Client: How can a binder cover a greasy patch of protein while also satisfying the charged groups around it? That is the problem posed by this site on a putative XRE-type DNA-binding protein from Pseudomonadota.

The target is: MTHDMTEFEAGSGNVYADLGDPDADTMLRKAHIAMAIEDRIQARGLTQRAAAALTGIPQPRLSALRNGRFRGISETRMLDALRALGSDVEVIVHPPRNEEGPGRMTVTFAAE

The starting minibinder, 71 residues long, is: MSNLKNVSEKDLREYLEEFAYQYLKIREKFKKLLAENSSMSLEEKQEKFKRDVRKLIKYFDKKLEKLAKNQ

Folding the sequences together gives this model.
Amino acid sequence: MTHDMTEFEAGSGNVYADLGDPDADTMLRKAHIAMAIEDRIQARGLTQRAAAALTGIPQPRLSALRNGRFRGISETRMLDALRALGSDVEVIVHPPRNEEGPGRMTVTFAAE
Amino acid sequence: MSNLKNVSEKDLREYLEEFAYQYLKIREKFKKLLAENSSMSLEEKQEKFKRDVRKLIKYFDKKLEKLAKNQ
């Protein structure tokens, strides 16, 4: 047997948490939003300059975003970028859970 | 090539953040590939994932060497 290919998910599912980032949940949300931003820019064939003009995110920050450096970009600004790229963004807050501790926050992308 | 003490905390944090994001992109692509009805066999899908991970490792090894070399 040459290798164990079934063990690649031994971590927590959040690579930022596995690396000890104190803001891991926020970084994971930003990462998925950043992927969506990149995919939309590519799908529309936008130059980096056109993408910056449309989203309001300066070119250097868009370049940083592509390289995973979005800690300094607010989640709100990134969601506004998705709106500028044509997505509706809805925030749904559920009733309090019947559990102790803070609720969780995730981002979900609708099918189609 | 020898002196890893030259790497700043900021540079290391950015190195790790970039790695995390690029790895997540590879993982998401692989999850989509596994979920699709595709002409690719499971072995072909796994080999594509392995190739992407090998490229990632090679890129980040080079990047670490550059960070250690002198900033």

Consultant: The structures are computed rather than measured, so every effect on binding is a prediction.

Client: Binder L24, on the first helix, rests against target V15, Y16 and L28. What does L24R do?

Consultant: Predicted binding is sharply reduced. The arginine reaches target M35 and hydrogen-bonds to the target's G13 backbone, while binder Y21 loses its hydrogen bond to target E38. A charge probably suits this nonpolar patch poorly. The starting design stays as our baseline, the best so far.

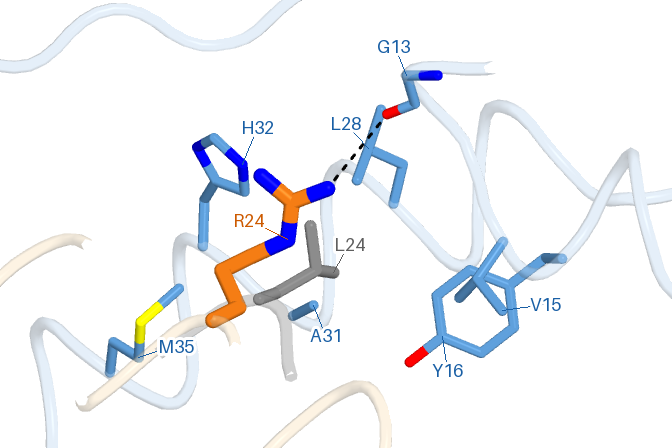
L24R near target V15, Y16 and L28, with the old side chain gray, the new one orange and target residues blue. Each close-up shows one of several predicted models, with close polar atoms joined by dashes; the description keeps to bonds found in a majority of the models.

Client: What about L16F, Y21M and L24W together? Binder L16 grazes target L19, and L24 covers that patch. Binder Y21 nestles among target A31, A34, M35, E38, R66, G68 and F70, hydrogen-bonding to E38 and the M35 backbone.

Consultant: Computed binding goes down. Methionine keeps only target A31, G68 and F70, while tryptophan leaves target Y16 and spreads toward H32 and M35. Losing tyrosine's hydrogen bonds may contribute, though no substitution is isolated.

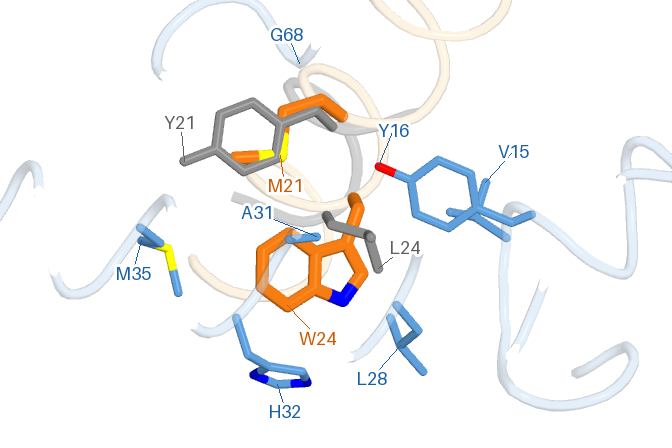
Y21M and L24W among target V15, L28, A31 and M35.

Client: And L16K, A20N and Y21N? Besides the contacts just described, this affects binder A20, which lies against target V15 and Y16.

Consultant: The modelled interaction gets far weaker, and no reliable bound arrangement emerges. Polar groups may be ill suited to these largely nonpolar surroundings.

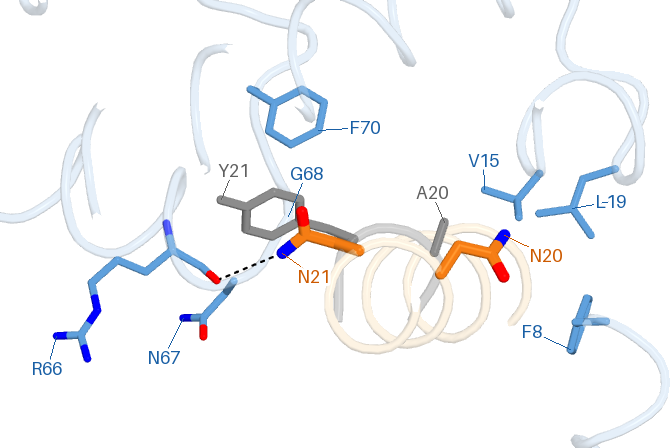
Y21N and A20N with target V15, L19, G68 and F70.

Client: Suppose Y21R alone replaces the tyrosine in that pocket by target M35 and E38?

Consultant: Computed binding drops steeply, and the binder's placement becomes uncertain. Arginine could in principle pair with target E38, but apparently cannot replace the ring and its hydroxyl.

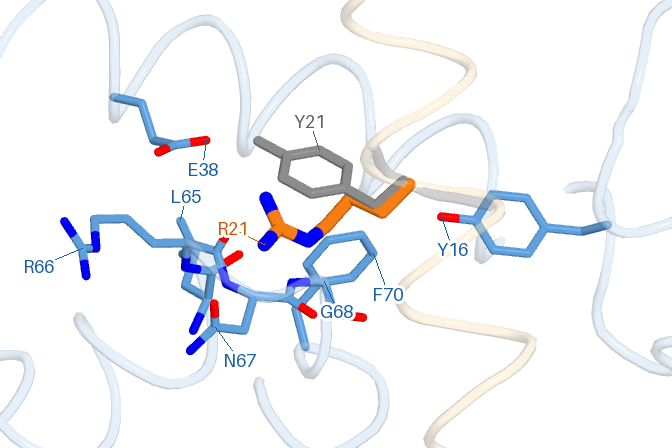
Y21R laid onto the baseline pose, near target E38, G68 and F70.

Client: This step combines R13W, E17L and E18Y. Binder R13 sits near the like-charged target R71. Binder E17 pairs with R71 but neighbors target D21, and binder E18 touches target N67 and pairs with R69.

Consultant: Predicted binding is reduced. Tryptophan meets target L19 and D21, leucine meets Y16, and tyrosine meets N67. The added surface probably fails to repay the lost salt bridges.

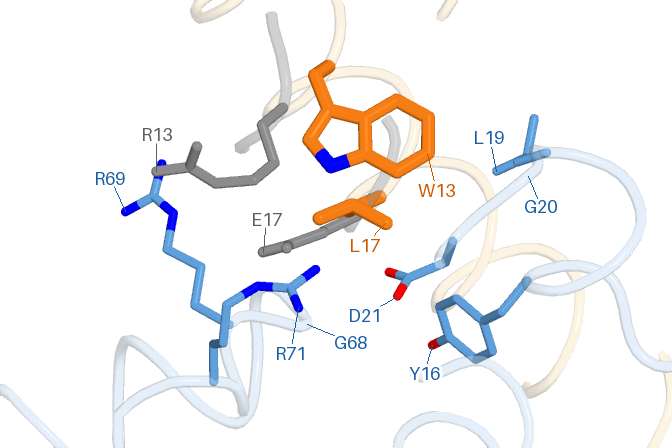
E17L and R13W beside target Y16, L19, D21 and R71.

Client: What if E18Q simply removes the charge facing target R69?

Consultant: Predicted binding is essentially unchanged. The salt bridge goes, and glutamine hydrogen-bonds to target N67, suggesting that this charge pair is dispensable.

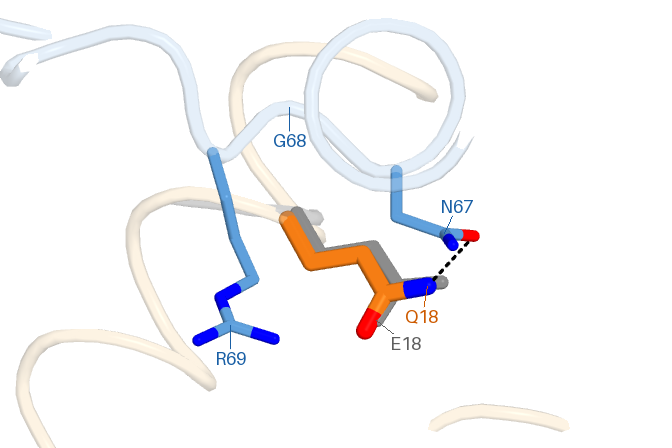
E18Q beside target N67, G68 and R69.

Client: And L16F alone, where leucine only brushes target L19?

Consultant: Computed binding holds about level. The ring settles against L19, and binder F49 meets target F8, but extra contact brings no evident benefit. This points to binder positions 21 and 24 for the second step's loss.

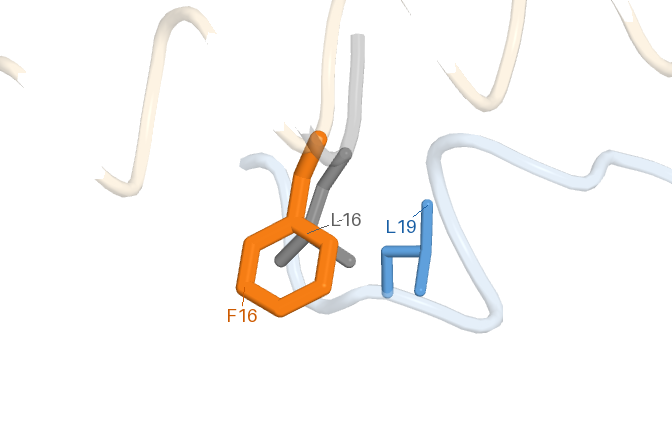
L16F next to target L19.

Client: How does E18D fare, shortening the acid that meets target N67 and R69?

Consultant: The modelled interaction is about as strong as before. Aspartate keeps N67 but loses the bridge to R69, which again seems to matter little.

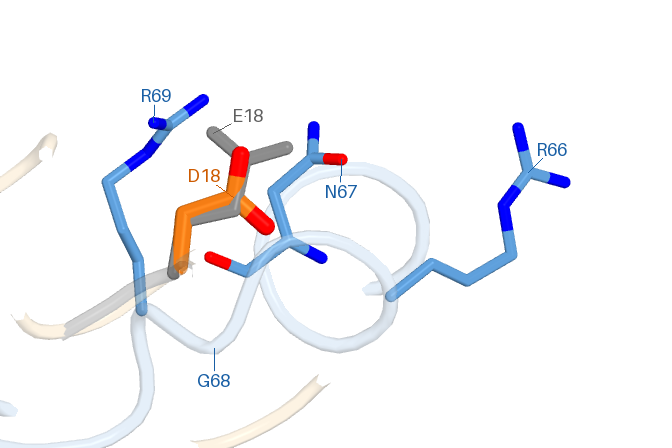
E18D near target R66, N67 and R69.

Client: Consider E17H, A20Q and R27N. Binder E17 pairs with target R71, A20 sits on target V15 and Y16, and R27 hydrogen-bonds to the target's G13 backbone.

Consultant: Predicted binding is greatly reduced. Histidine hydrogen-bonds to R71, glutamine trades target Y16 for L19 and bonds to the V15 backbone, and asparagine disengages. Binder Y21 also loses target E38. A bulkier residue at position 20 may displace the helix, though any of these substitutions could contribute.

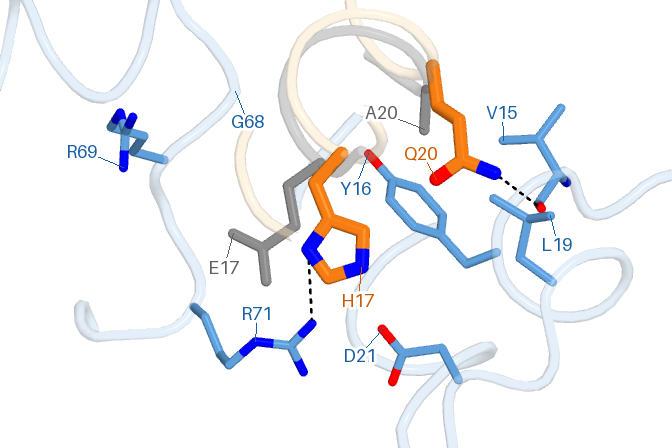
E17H and A20Q with target V15, Y16, L19 and R71.

Client: What about E18V, putting a nonpolar group where glutamate meets target N67 and R69?

Consultant: Computed binding barely moves. Valine touches both without a salt bridge, so this position appears tolerant. The baseline is still the starting design.

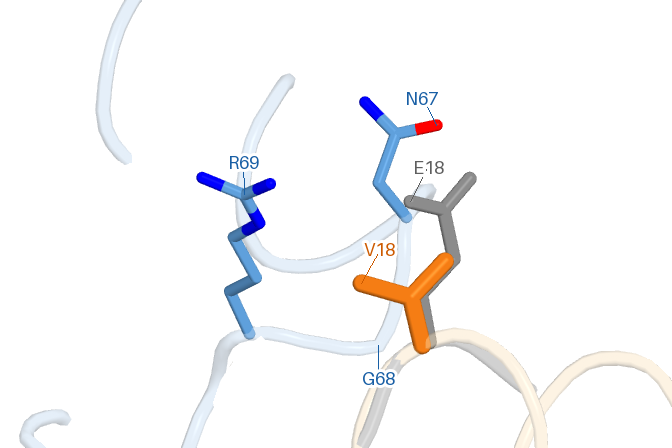
E18V against target N67, G68 and R69.

Client: Binder K50, on the second helix, has no lasting contact with the target. What does K50R do?

Consultant: Predicted binding is improved, and this becomes the baseline. Arginine makes no persistent contact either, but a salt bridge appears between binder K32 and target D39. The effect may be indirect, since local contacts do not explain it.

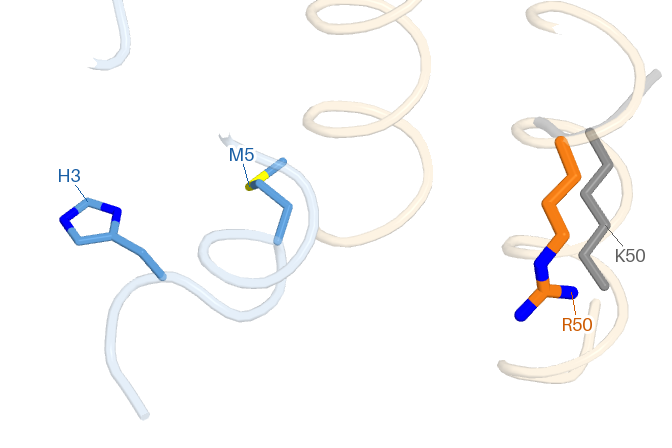
K50R with target H3 and M5.

Client: Keeping R50, add E17D, K45I and Q71N. Binder E17 now touches target M27, besides pairing with R71 near D21. Binder K45, on the second helix, and the terminal Q71 do not engage the target.

Consultant: The modelled interaction gets stronger, and all three substitutions join the baseline. Aspartate keeps the R71 bridge, stays near D21 and leaves M27. Binder R13 now pairs with target D21, while binder Q22 loses its bond to the target's R66 backbone. The shorter acid may let these charges settle better, but credit cannot be assigned.

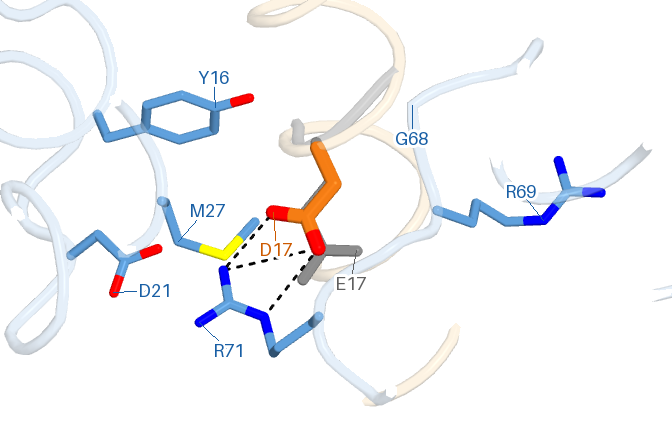
E17D among target D21, M27 and R71.

Client: What of K29E, N37S and S38T? None of these binder residues, on the first helix and the following loop, holds on to the target.

Consultant: There is no appreciable change in predicted binding. The replacements stay out of the interface too, which probably explains it.

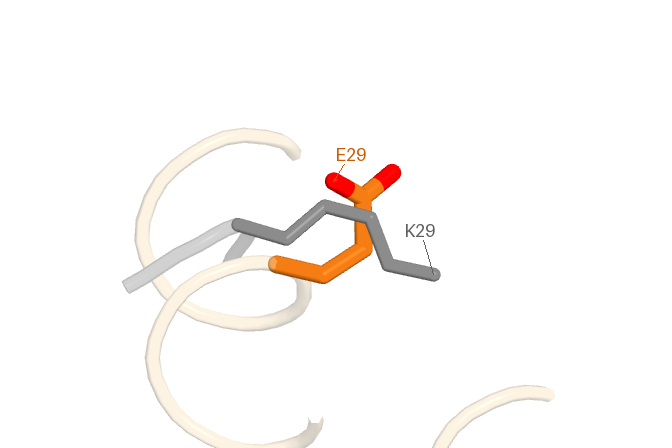
K29E, with no target residue near enough to draw.

Client: Now E28S, F30L and Q46I. Binder E28 leans on target H32 and M35, F30 touches target F8, and Q46 has no regular target partner.

Consultant: Computed binding falls a long way. Serine only skims M35, leucine loses F8, and isoleucine finds no partner. Glutamate's length may help cover the target helix, although its share is not isolated.

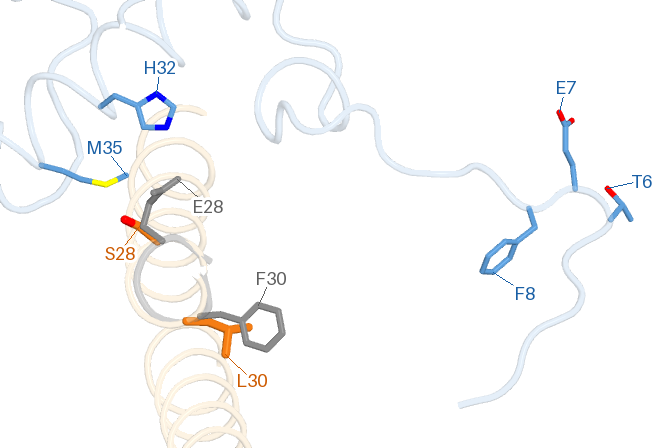
E28S and F30L with target F8, H32 and M35.

Client: And N6K, in a binder loop with no sustained target contact?

Consultant: Predicted binding stays much the same, and lysine makes no stable contact. The bridge from binder R13 to target D21 disappears, so it probably does not explain the earlier gain by itself.

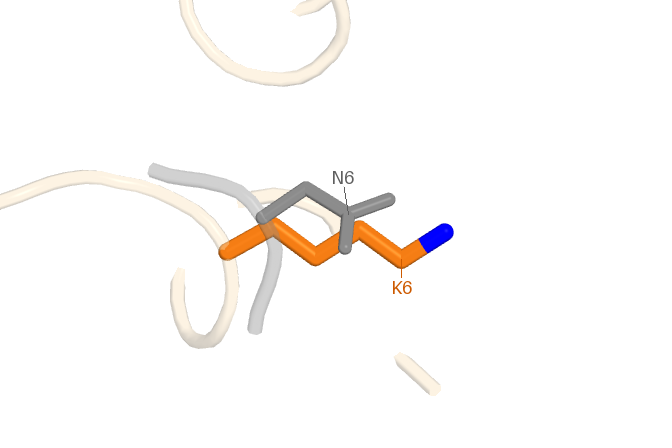
N6K, with no target residue within drawing range.

Client: What happens with Y21Q, L24K and F30K? These binder residues occupy, respectively, the pocket by target M35, the patch around target V15, and the surface of target F8.

Consultant: The modelled interaction becomes much weaker, with no dependable pose to inspect. Exchanging so much nonpolar surface for polar groups likely undermines the interface's core.

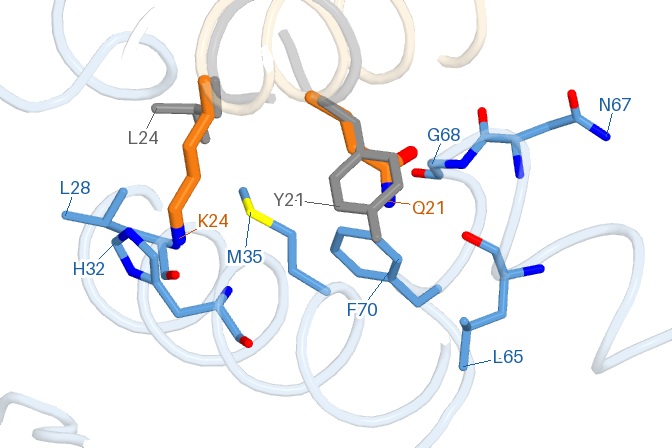
Y21Q and L24K laid onto the baseline pose, near target L28, M35 and F70.

Client: Take E14N, F30D and K31R. Binder E14 touches target R69, F30 touches target F8, and K31 lacks a target partner.

Consultant: Computed binding is roughly unchanged. Asparagine keeps R69 and aspartate leaves F8, while arginine reaches target M5 and binder Q46 meets F8. Either the ring at position 30 is dispensable or these new contacts compensate.

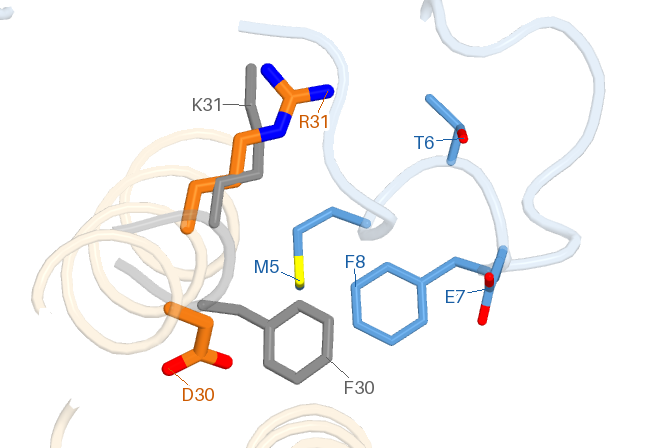
K31R and F30D near target M5 and F8.

Client: How about E18R, Y21R and E28Q? Binder E18 pairs with target R69, Y21 fills its pocket, and E28 lies on target H32 and M35.

Consultant: Predicted binding is heavily reduced. Binder R21 retains only target M35 and G68, R18 scarcely reaches target N67, and Q28 skims target M35 and D39. Y21R alone causes a large predicted loss, so it could account for this one.

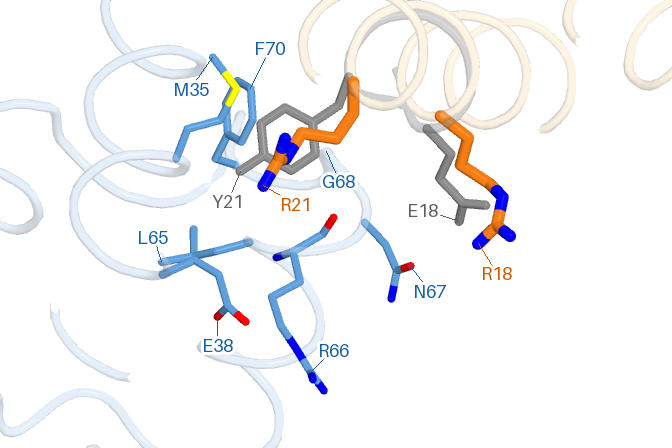
Y21R and E18R among target M35, E38, N67 and G68.

Client: And F30L, K31E and Q46I? Of these binder residues, only F30 consistently touches the target, at F8.

Consultant: The modelled interaction weakens. None of the replacements engages the target, and binder Y21 loses its hydrogen bond to target E38. That loss, with F8 left uncompensated, may explain the decline.

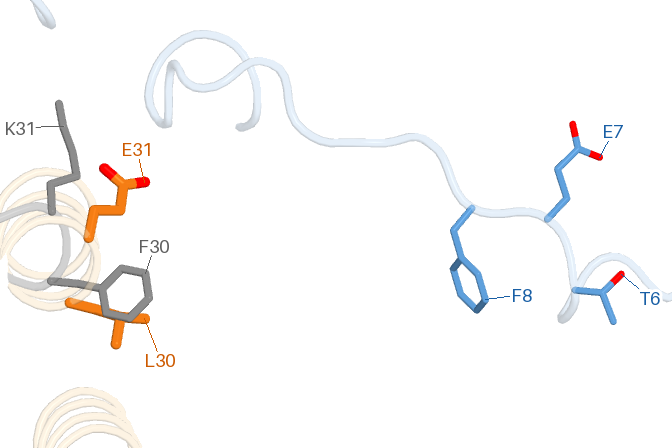
K31E and F30L near target T6, E7 and F8.

Client: Which design comes out best overall?

Consultant: The baseline carrying E17D, K45I, K50R and Q71N, whose predicted binding is improved over the start: MSNLKNVSEKDLREYLDEFAYQYLKIREKFKKLLAENSSMSLEEIQEKFRRDVRKLIKYFDKKLEKLAKNN

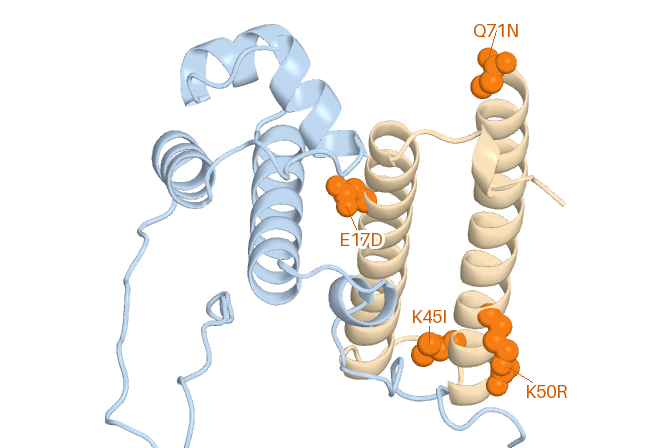
The final complex, with the target pale blue, the binder pale orange and side chains that differ from the start as orange spheres.

Client: So what does this target want from a binder?

Consultant: The predictions favor a helix with a nonpolar center and charged edges. The firmest evidence supports tyrosine at binder position 21, filling the pocket and hydrogen-bonding to target E38 and the M35 backbone, and leucine at 24, covering target V15, Y16 and L28. Avoid arginine at either. Every combination replacing them also lowers computed binding.

More tentatively, grouped substitutions favor a small alanine at binder position 20, an acid at 17 facing target R71, arginine at 27 for the target's G13 backbone, and glutamate at 28 across target H32 and M35. Some contact with target F8 seems worth keeping, as does binder R50, though its role is unexplained. Binder position 18 tolerates glutamine, aspartate or valine, so the predictions allow freedom at that edge while favoring an undisturbed fit around binder Y21 and L24.